Engineer: The target is fibroblast growth factor from Actiniaria: MTMDKQSDSVPYLPSRSTSTYSRKRRLYCTNGLYLEINHNGRVKGTMNEHSPLVVMEIVPAGTNLVCIRSVYTGLFLAMSEGEVYTTKTENEECVFKDTLSKQFCDNYMSKKYLSKKLVIGLMRTGSVVAVPANSAKDTTKYATQFITKLPGT

The starting minibinder is: GIKKKVKKTKDQKEKIKLLKEYKKEHPEEFANLSFGDDGDIEFTEEDLNFMDENFITGSQDIIDYLEERQ

Co-folded model of the target and the binder:
């Protein structure tokens, strides 16, 4: 084990220990599906809110920047210009800007491709897509708005 | 001015704006929060720094923080 100066995940005790500062969340899309990363590395939406595969850790990567890592598989969510995928090793495509929508929901915008305003979208079929933020305005086929819910609720 | 005080960042201003608009449309979700007489949500500089330092960036995380600080 080479945990030199080690992980920043050491418990902090100065807070009154509210669970609201836990980084573990289920990412609920406003179309009714939870984002899931399964053991074979596929990312999809599921109605099964109790699946352990929907529990993500929201890893800080800077001001308003996050990485999204599956707690149970260890895989990071990532976005290229054409797809949302997963990877074992953090890379620059794993960094998302968490922006708030007009409905006070979270959009996850690619930091690497910020000029293209690519956000994570989730189709009602369960497919996960990379879409320009403006295109979400007129579609009934996918949603790009997420709410972070605590695990076990 | 040359003596301008602390400013909220662009992102902080936008989050505050969106939160206030959301509260206006969904007052029942904020029933457990205390606000001033005019109903404004206030963030001190300490709140904003704490949220930045602790990466409280998501919509529900912000609401949870407001509930816990009371």
């Amino acid at each position: 084990m080479t945990m030199d100066k080690q992980s920043d995940s050491v418990p902090y005790l100065p807070s009154r220990s509210t669970s609201t500062y836990s980084r573990k969340r289920r990412l609920y899309c406003t179309n009714g599906l939870y984002l899931e990363i399964n053991h074979n590395g596929r990312v999809k939406g599921t109605m099964n809110e109790h699946s352990p595969l929907v529990v993500m850790e929201i890893v800080p990567a800077g001001t308003n920047l996050v990485c999204i890592r599956s707690v149970y598989t260890g895989l990071f969510l990532a976005m290229s210009e054409g797809e949302v995928y997963t990877t074992k090793t953090e890379n620059e495509e794993c960094v998302f800007k968490d922006t708030l929508s007009k409905q006070f929901c979270d959009n996850y915008m690619s930091k690497k491709y910020l000029s293209k305003k690519l956000v994570i979208g989730l189709m009602r079929t369960g497919s996960v897509v990379a879409v320009p933020a403006n295109s979400a305005k007129d579609t009934t086929k996918y949603a790009t708005q997420f709410i972070t819910k605590l695990p076990g609720t | 001015g040359i003596k301008k005080k602390v400013k909220k960042t662009k992102d902080q201003k936008e989050k505050i704006k969106l939160l206030k608009e959301y509260k206006k449309e969904h007052p029942e979700e904020f029933a457990n929060l205390s606000f001033g007489d005019d109903g404004d949500i206030e963030f001190t500089e300490e709140d904003l720094n704490f949220m930045d330092e602790n990466f409280i960036t998501g919509s529900q995380d912000i609401i949870d923080y407001l509930e816990e600080r009371q």

Analyst: All structures and outcomes here come from comparing computed predictions, not from measurement.

Engineer: The first step is Q60E, in helix 3 of a binder with no reliable placement on the target. Good idea or bad idea for binding?

Analyst: Bad idea; predicted binding drops. The variant has no reliable placement either, so contacts cannot explain it. The start remains the reference, our best design so far.

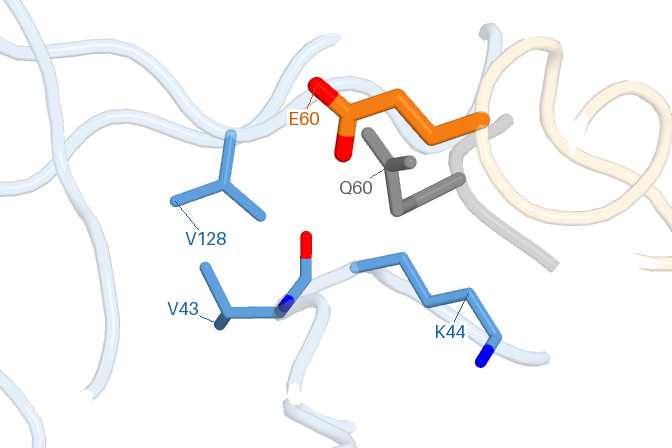
Q60E, with the old side chain gray, the new one orange, and target V43, K44 and V128 blue. Throughout, dashed lines are the polar contacts of just the one model drawn; some don't hold up in repeat predictions, and the text doesn't count them.

Engineer: E68Q, also in helix 3, again with no contacts to go on: keep or toss?

Analyst: Keep; predicted binding improves, and this becomes the reference. The binder now takes a definite position, though Q68 makes no lasting target contact. Removing a negative charge may help indirectly.

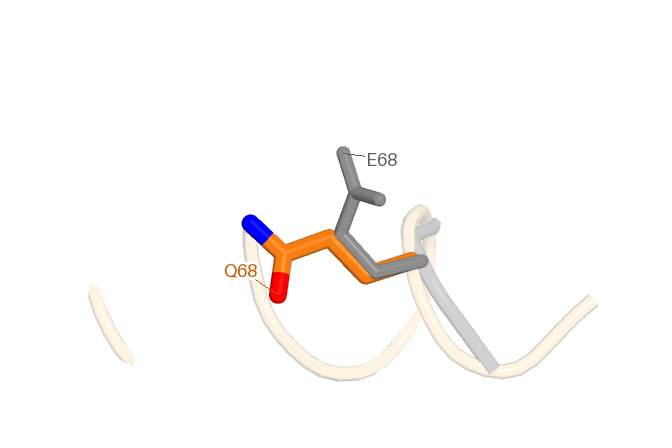
E68Q, with no target residue close enough to draw.

Engineer: D11 in helix 1 hydrogen-bonds to target N64. Does the D11S variant hold on as well?

Analyst: No, it is predicted to hold less well, and its placement becomes uncertain. Serine is shorter and uncharged, so it may miss a bond that helps this arrangement.

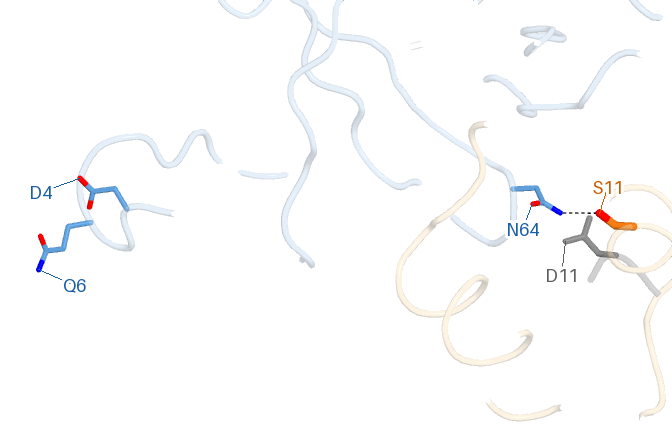
D11S beside target D4, Q6 and N64.

Engineer: Y22 in helix 1 rests against target F104, and loop residue F55 against target P60. Is Y22W with F55Q expected to keep, gain or lose binding?

Analyst: Likely to lose it, with no clear docking. Tryptophan may be too bulky, or glutamine too polar beside proline, but the replacements cannot be judged separately.

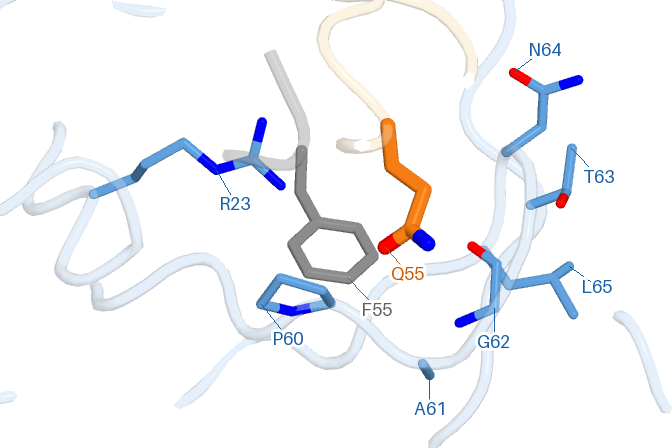
F55Q near target R23, P60, G62 and N64.

Engineer: S59 in helix 3 touches target F104 and C105, and hydrogen-bonds to D106 and the F104 backbone. Does S59A improve complementarity?

Analyst: No, predicted binding worsens sharply, and the binder loses its defined position. Alanine lacks only the hydroxyl, which suggests that this group's hydrogen bonds anchor the interface.

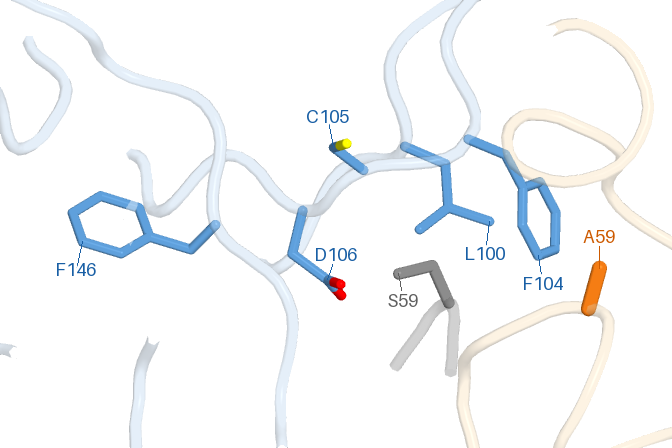
S59A among target F104, C105 and D106.

Engineer: L18 in helix 1 lies against target L100, S101, K102 and F104. Characterise the binding outcome of L18Y.

Analyst: Severely impaired in the prediction, with no dependable complex. Leucine's branched side chain probably fits this stretch in a way that a long, rigid ring cannot.

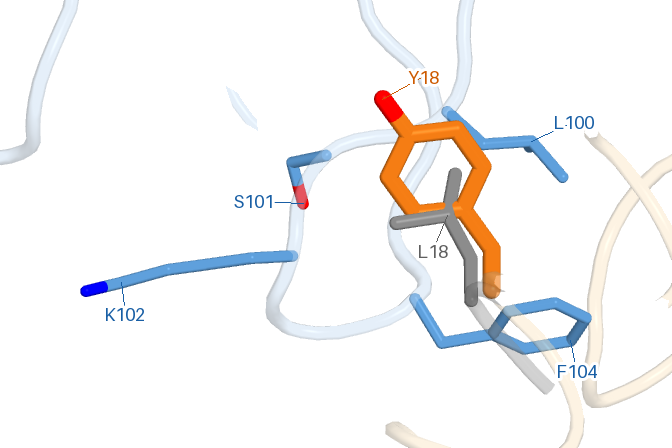
L18Y against target L100, S101, K102 and F104.

Engineer: M51 in helix 2 has no regular target partner, while S59 bonds to target F104 and D106. M51L with S59M: good idea or bad?

Analyst: Bad; modelled binding drops steeply and the docking is unresolved. Methionine adds bulk and lacks the hydroxyl, so S59M is the likelier cause given S59A, though M51L may contribute.

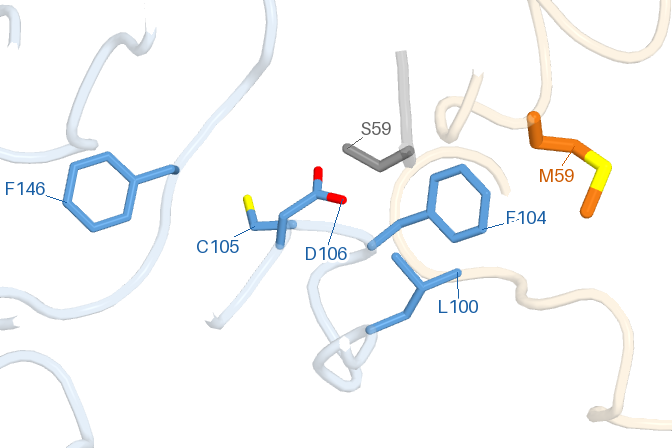
S59M near target F104, C105 and D106.

Engineer: Y22V replaces the ring that meets target F104. Keep or toss?

Analyst: Toss; predicted binding is much worse, and no convincing placement remains. Valine is hydrophobic but probably too short to reach F104, and it suits helices less well.

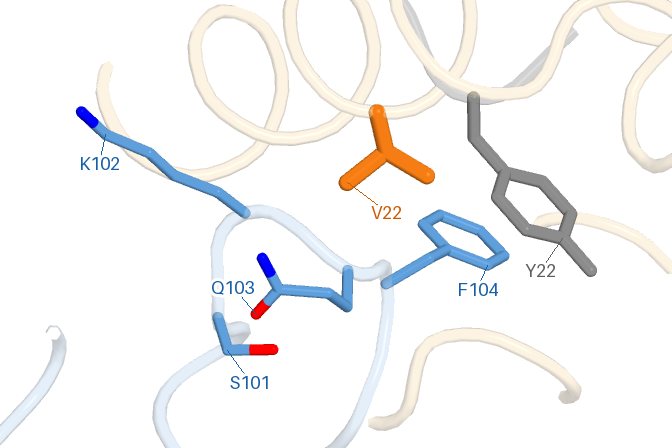
Y22V beside target S101, K102, Q103 and F104.

Engineer: Y22 and helix 3 residue I63 both touch target F104, and F55 touches target P60. With Y22F, F55Y and I63L, does the binder hold on as well?

Analyst: Yes, and even better in the prediction, so all three enter the reference. F22 and L63 still meet F104. Y55 lies against target P60 and G62, and its backbone bonds to target R23. The binder shifts, and its D11 gains a salt bridge to target K97. The hydrophobic fit may be closer, but no single replacement can take the credit.

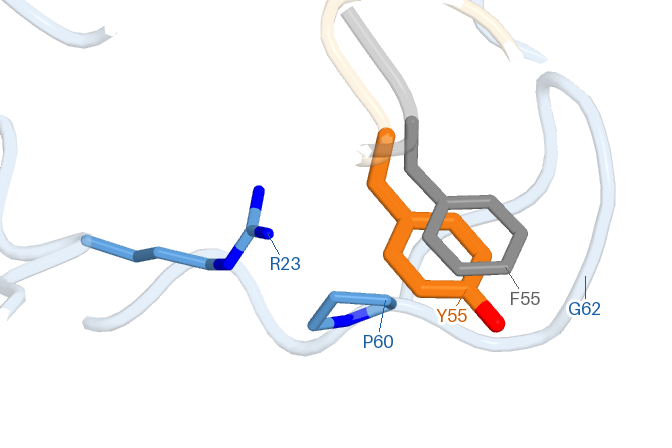
F55Y with target R23, P60 and G62.

Engineer: L19 in helix 1 contacts target F104. In helix 3, Q60 touches target I147 and D61 forms a salt bridge with target R25. Should L19R, Q60K and D61Y together keep, gain or lose binding?

Analyst: They are likely to lose a great deal, leaving no trustworthy arrangement. Two positive charges arrive at hydrophobic contacts while an arginine loses its acidic partner. Any of these could be responsible.

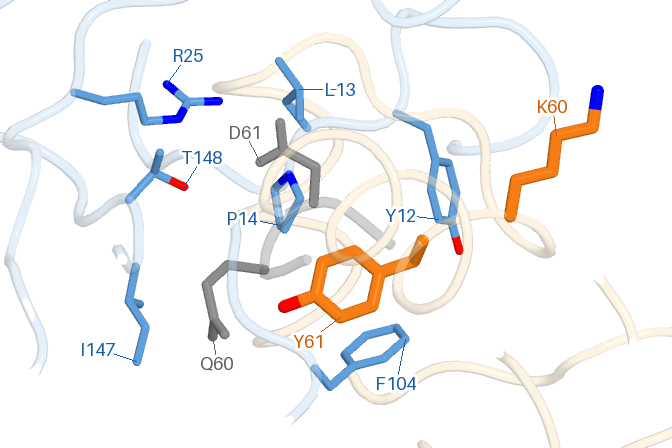
Q60K and D61Y near target R25, I147 and T148.

Engineer: K15 in helix 1 bonds to target N64 and touches L100, while the backbone of N54 in helix 2 bonds to target R23. Do K15R and N54V improve complementarity?

Analyst: No, computed binding is far worse and the placement is doubtful. Valine may disfavor the backbone shape that asparagine allows, or arginine may fit poorly; this step cannot tell which.

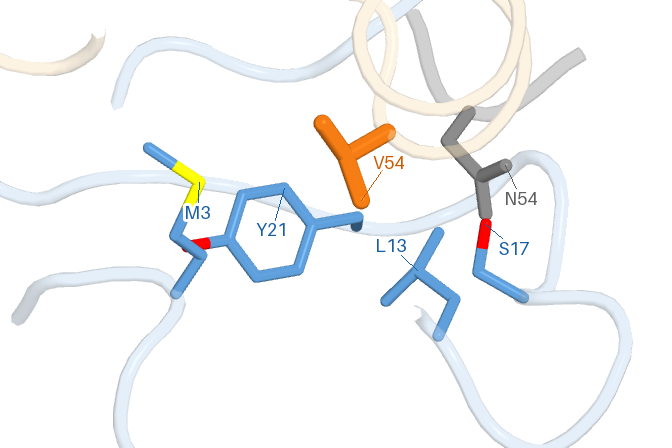
N54V near target L13, S17 and Y21.

Engineer: Back to L18, against target L100, S101, K102 and F104. Characterise the outcome of L18F.

Analyst: Predicted binding is greatly impaired, without a settled complex. Since phenylalanine and tyrosine both fare badly, ring size or shape is a likelier problem than tyrosine's hydroxyl.

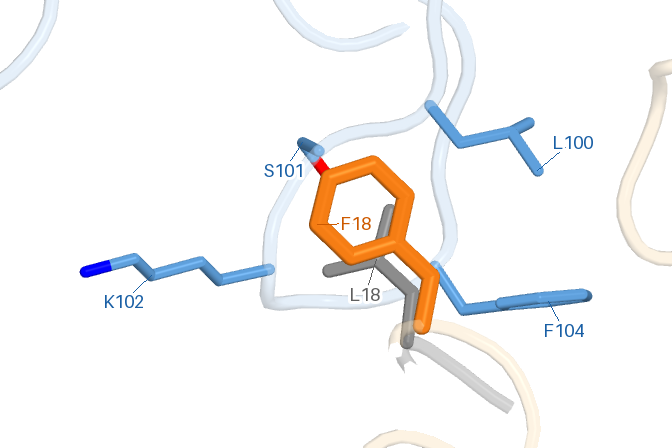
L18F against target L100, S101, K102 and F104.

Engineer: In helix 3, I62 touches target F104 and L66 has no consistent target contact. I62V with L66K: good idea or bad?

Analyst: Bad; expected binding falls a long way, and the binder's position becomes unclear. Valine may cover F104 less fully, or lysine may disturb the binder's own packing.

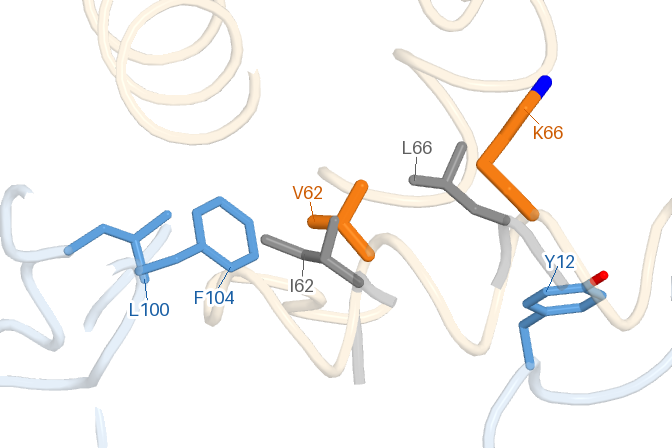
I62V and L66K with target Y12, L100 and F104.

Engineer: E14 in helix 1 has no lasting target partner. Y55 touches target P60 and G62 and bonds to R23 through its backbone. E14D with Y55A: keep or toss?

Analyst: Keep; predicted binding improves, making this the reference. D14 also lacks a partner, while A55 retains the R23 bond and touches target N64. The binder shifts and helix 2 engages: F50 meets target Y21, N54 bonds to that residue's backbone, and D52 pairs backbone to backbone with target N64. Binder D11 and K15 lose their bonds to N64, and the bridge to target K97 goes, so those links appear dispensable here. A smaller residue 55 may let helix 2 approach, though E14D could contribute.

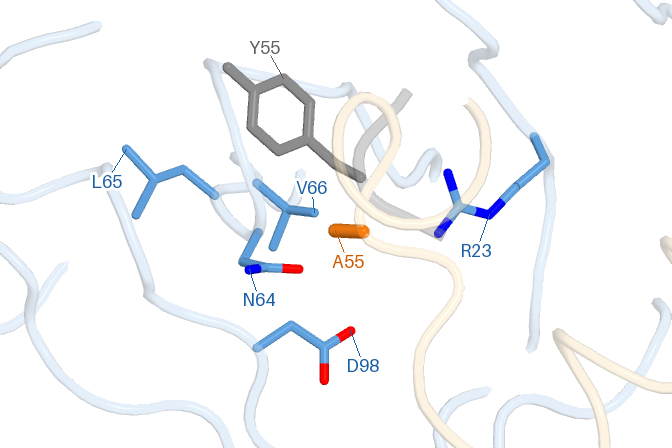
Y55A among target R23, N64 and V66.

Engineer: With A55 touching target N64 and bonding to R23, does the A55G variant hold on as well?

Analyst: No, it is predicted to hold far less well. G55 only grazes target I58, P60 and V66. The binder moves, bringing its T57 against target N64, but D52 and N54 lose their hydrogen bonds to the target. Glycine probably leaves the loop too flexible to keep those bonds aligned.

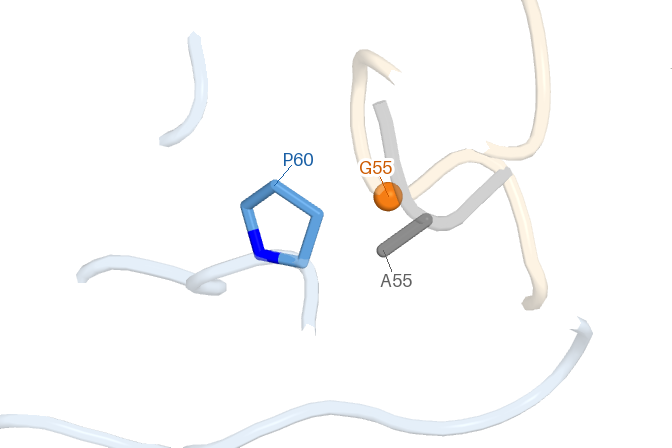
A55G beside target P60.

Engineer: Neither E46 in helix 2 nor Y65 in helix 3 consistently touches the target. Is E46L with Y65Q expected to keep, gain or lose binding?

Analyst: Likely to lose heavily, with no reliable docking. Target contacts do not explain this; an effect on the binder's fold is possible.

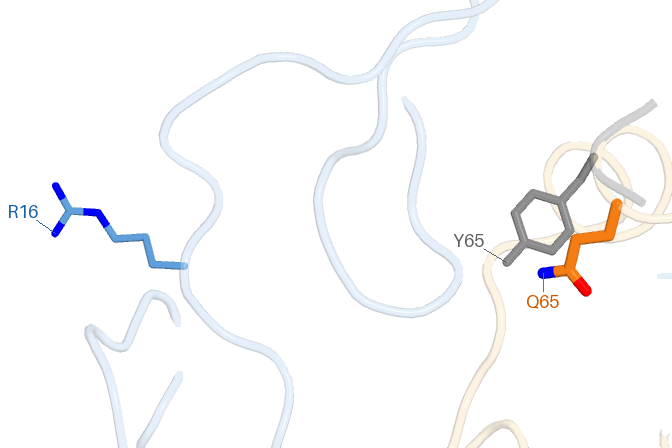
Y65Q near target R16.

Engineer: Loop residue T57 lies along target D98, T99 and L100, and I62 against target F104. Do T57N and I62F improve complementarity?

Analyst: No, modelled binding worsens. N57 touches D98 and bonds to its backbone, but F62 has no stable target contact. Binder K15 regains its bond to target N64, while S59 loses its bonds to F104 and Q60 leaves target I147. The larger ring may displace helix 3, although T57N is not excluded.

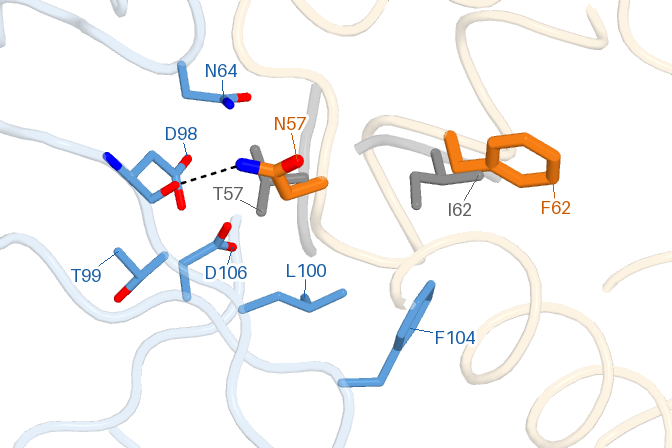
T57N and I62F with target D98, T99, L100 and F104.

Engineer: L18 now touches target L100 and F104, T57 spans target D98 to L100, and Q68 bonds to target Y21. Characterise L18H, T57I and Q68S together.

Analyst: Strongly impaired binding is predicted. H18 bonds to the target's L100 backbone and touches L100 through K102, but leaves F104. I57 meets target N64 and D98, and S68 loses Y21. As the binder shifts, D11 regains its bridge to target K97, while F50 and D64 part from target Y21 and L150, respectively. The new polar links probably cannot repay the lost packing, but no one replacement can be blamed.

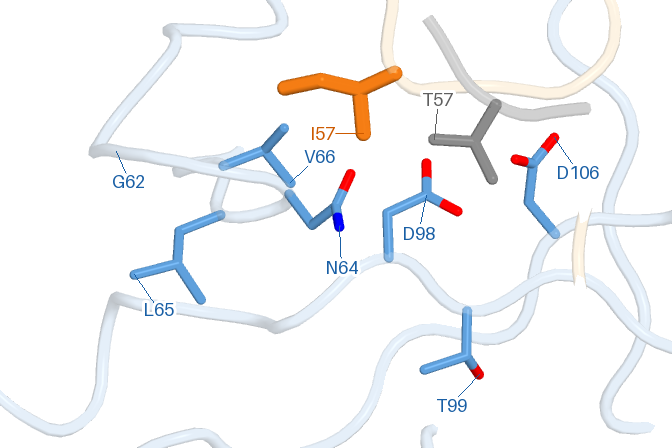
T57I near target N64, D98 and T99.

Engineer: R69 in helix 3 makes no persistent target contact. R69I: keep or toss?

Analyst: Either; predicted binding is about the same, and the reference stays. Binder Q68 gains some packing against target Y21, but I69 finds no partner, which may be why it matters so little.

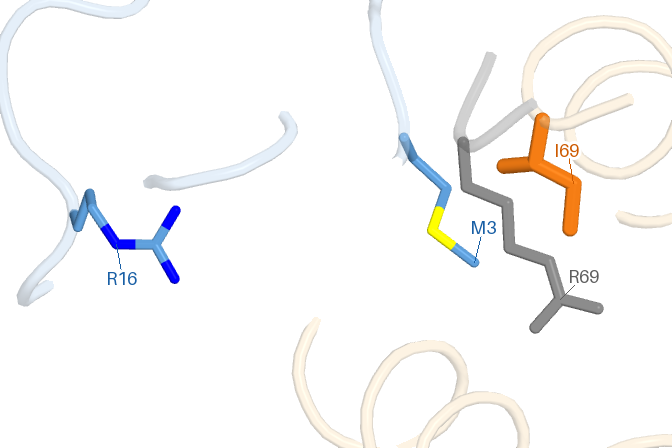
R69I near target M3 and R16.

Engineer: Which design ranks best overall?

Analyst: The one carrying E14D, Y22F, F55A, I63L and E68Q relative to the start. Its predicted binding is far better than the start's, with moderate confidence in the interface.

Its sequence is: GIKKKVKKTKDQKDKIKLLKEFKKEHPEEFANLSFGDDGDIEFTEEDLNFMDENAITGSQDILDYLEQRQ

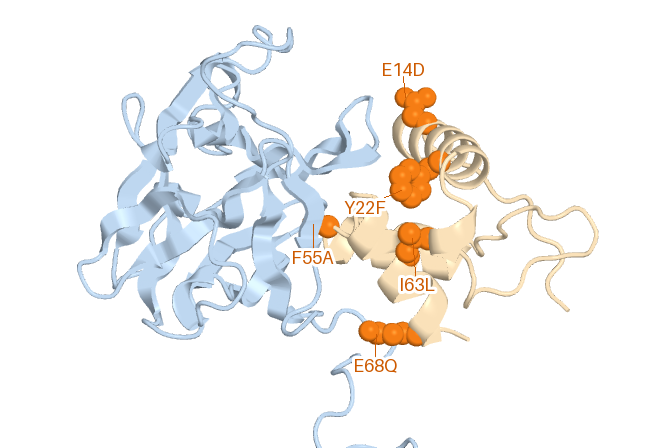
The final complex, with the target pale blue, the binder pale orange and side chains that differ from the start as orange spheres.

Engineer: What does this target want from a binder?

Analyst: The predictions favor a closely fitted hydrophobic cluster around target F104, built from binder L18, L19, F22 and I62, with S59 bonding to the F104 backbone. They favor alanine at 55, where the binder's 52 to 55 stretch hydrogen-bonds to target Y21, R23 and N64, and T57 lying along target D98 to L100. The acidic binder residues D61 and D64 complement target R25, with D61 also reaching R23.

They disfavor rings at 18, valine at 22, glycine at 55 and losing the hydroxyl at 59. Less certainly, because the replacements came in groups, they disfavor positive charges at 19 and 60, removing the acid at 61 and resizing I62. Even positions without target contacts cannot be assumed free to change.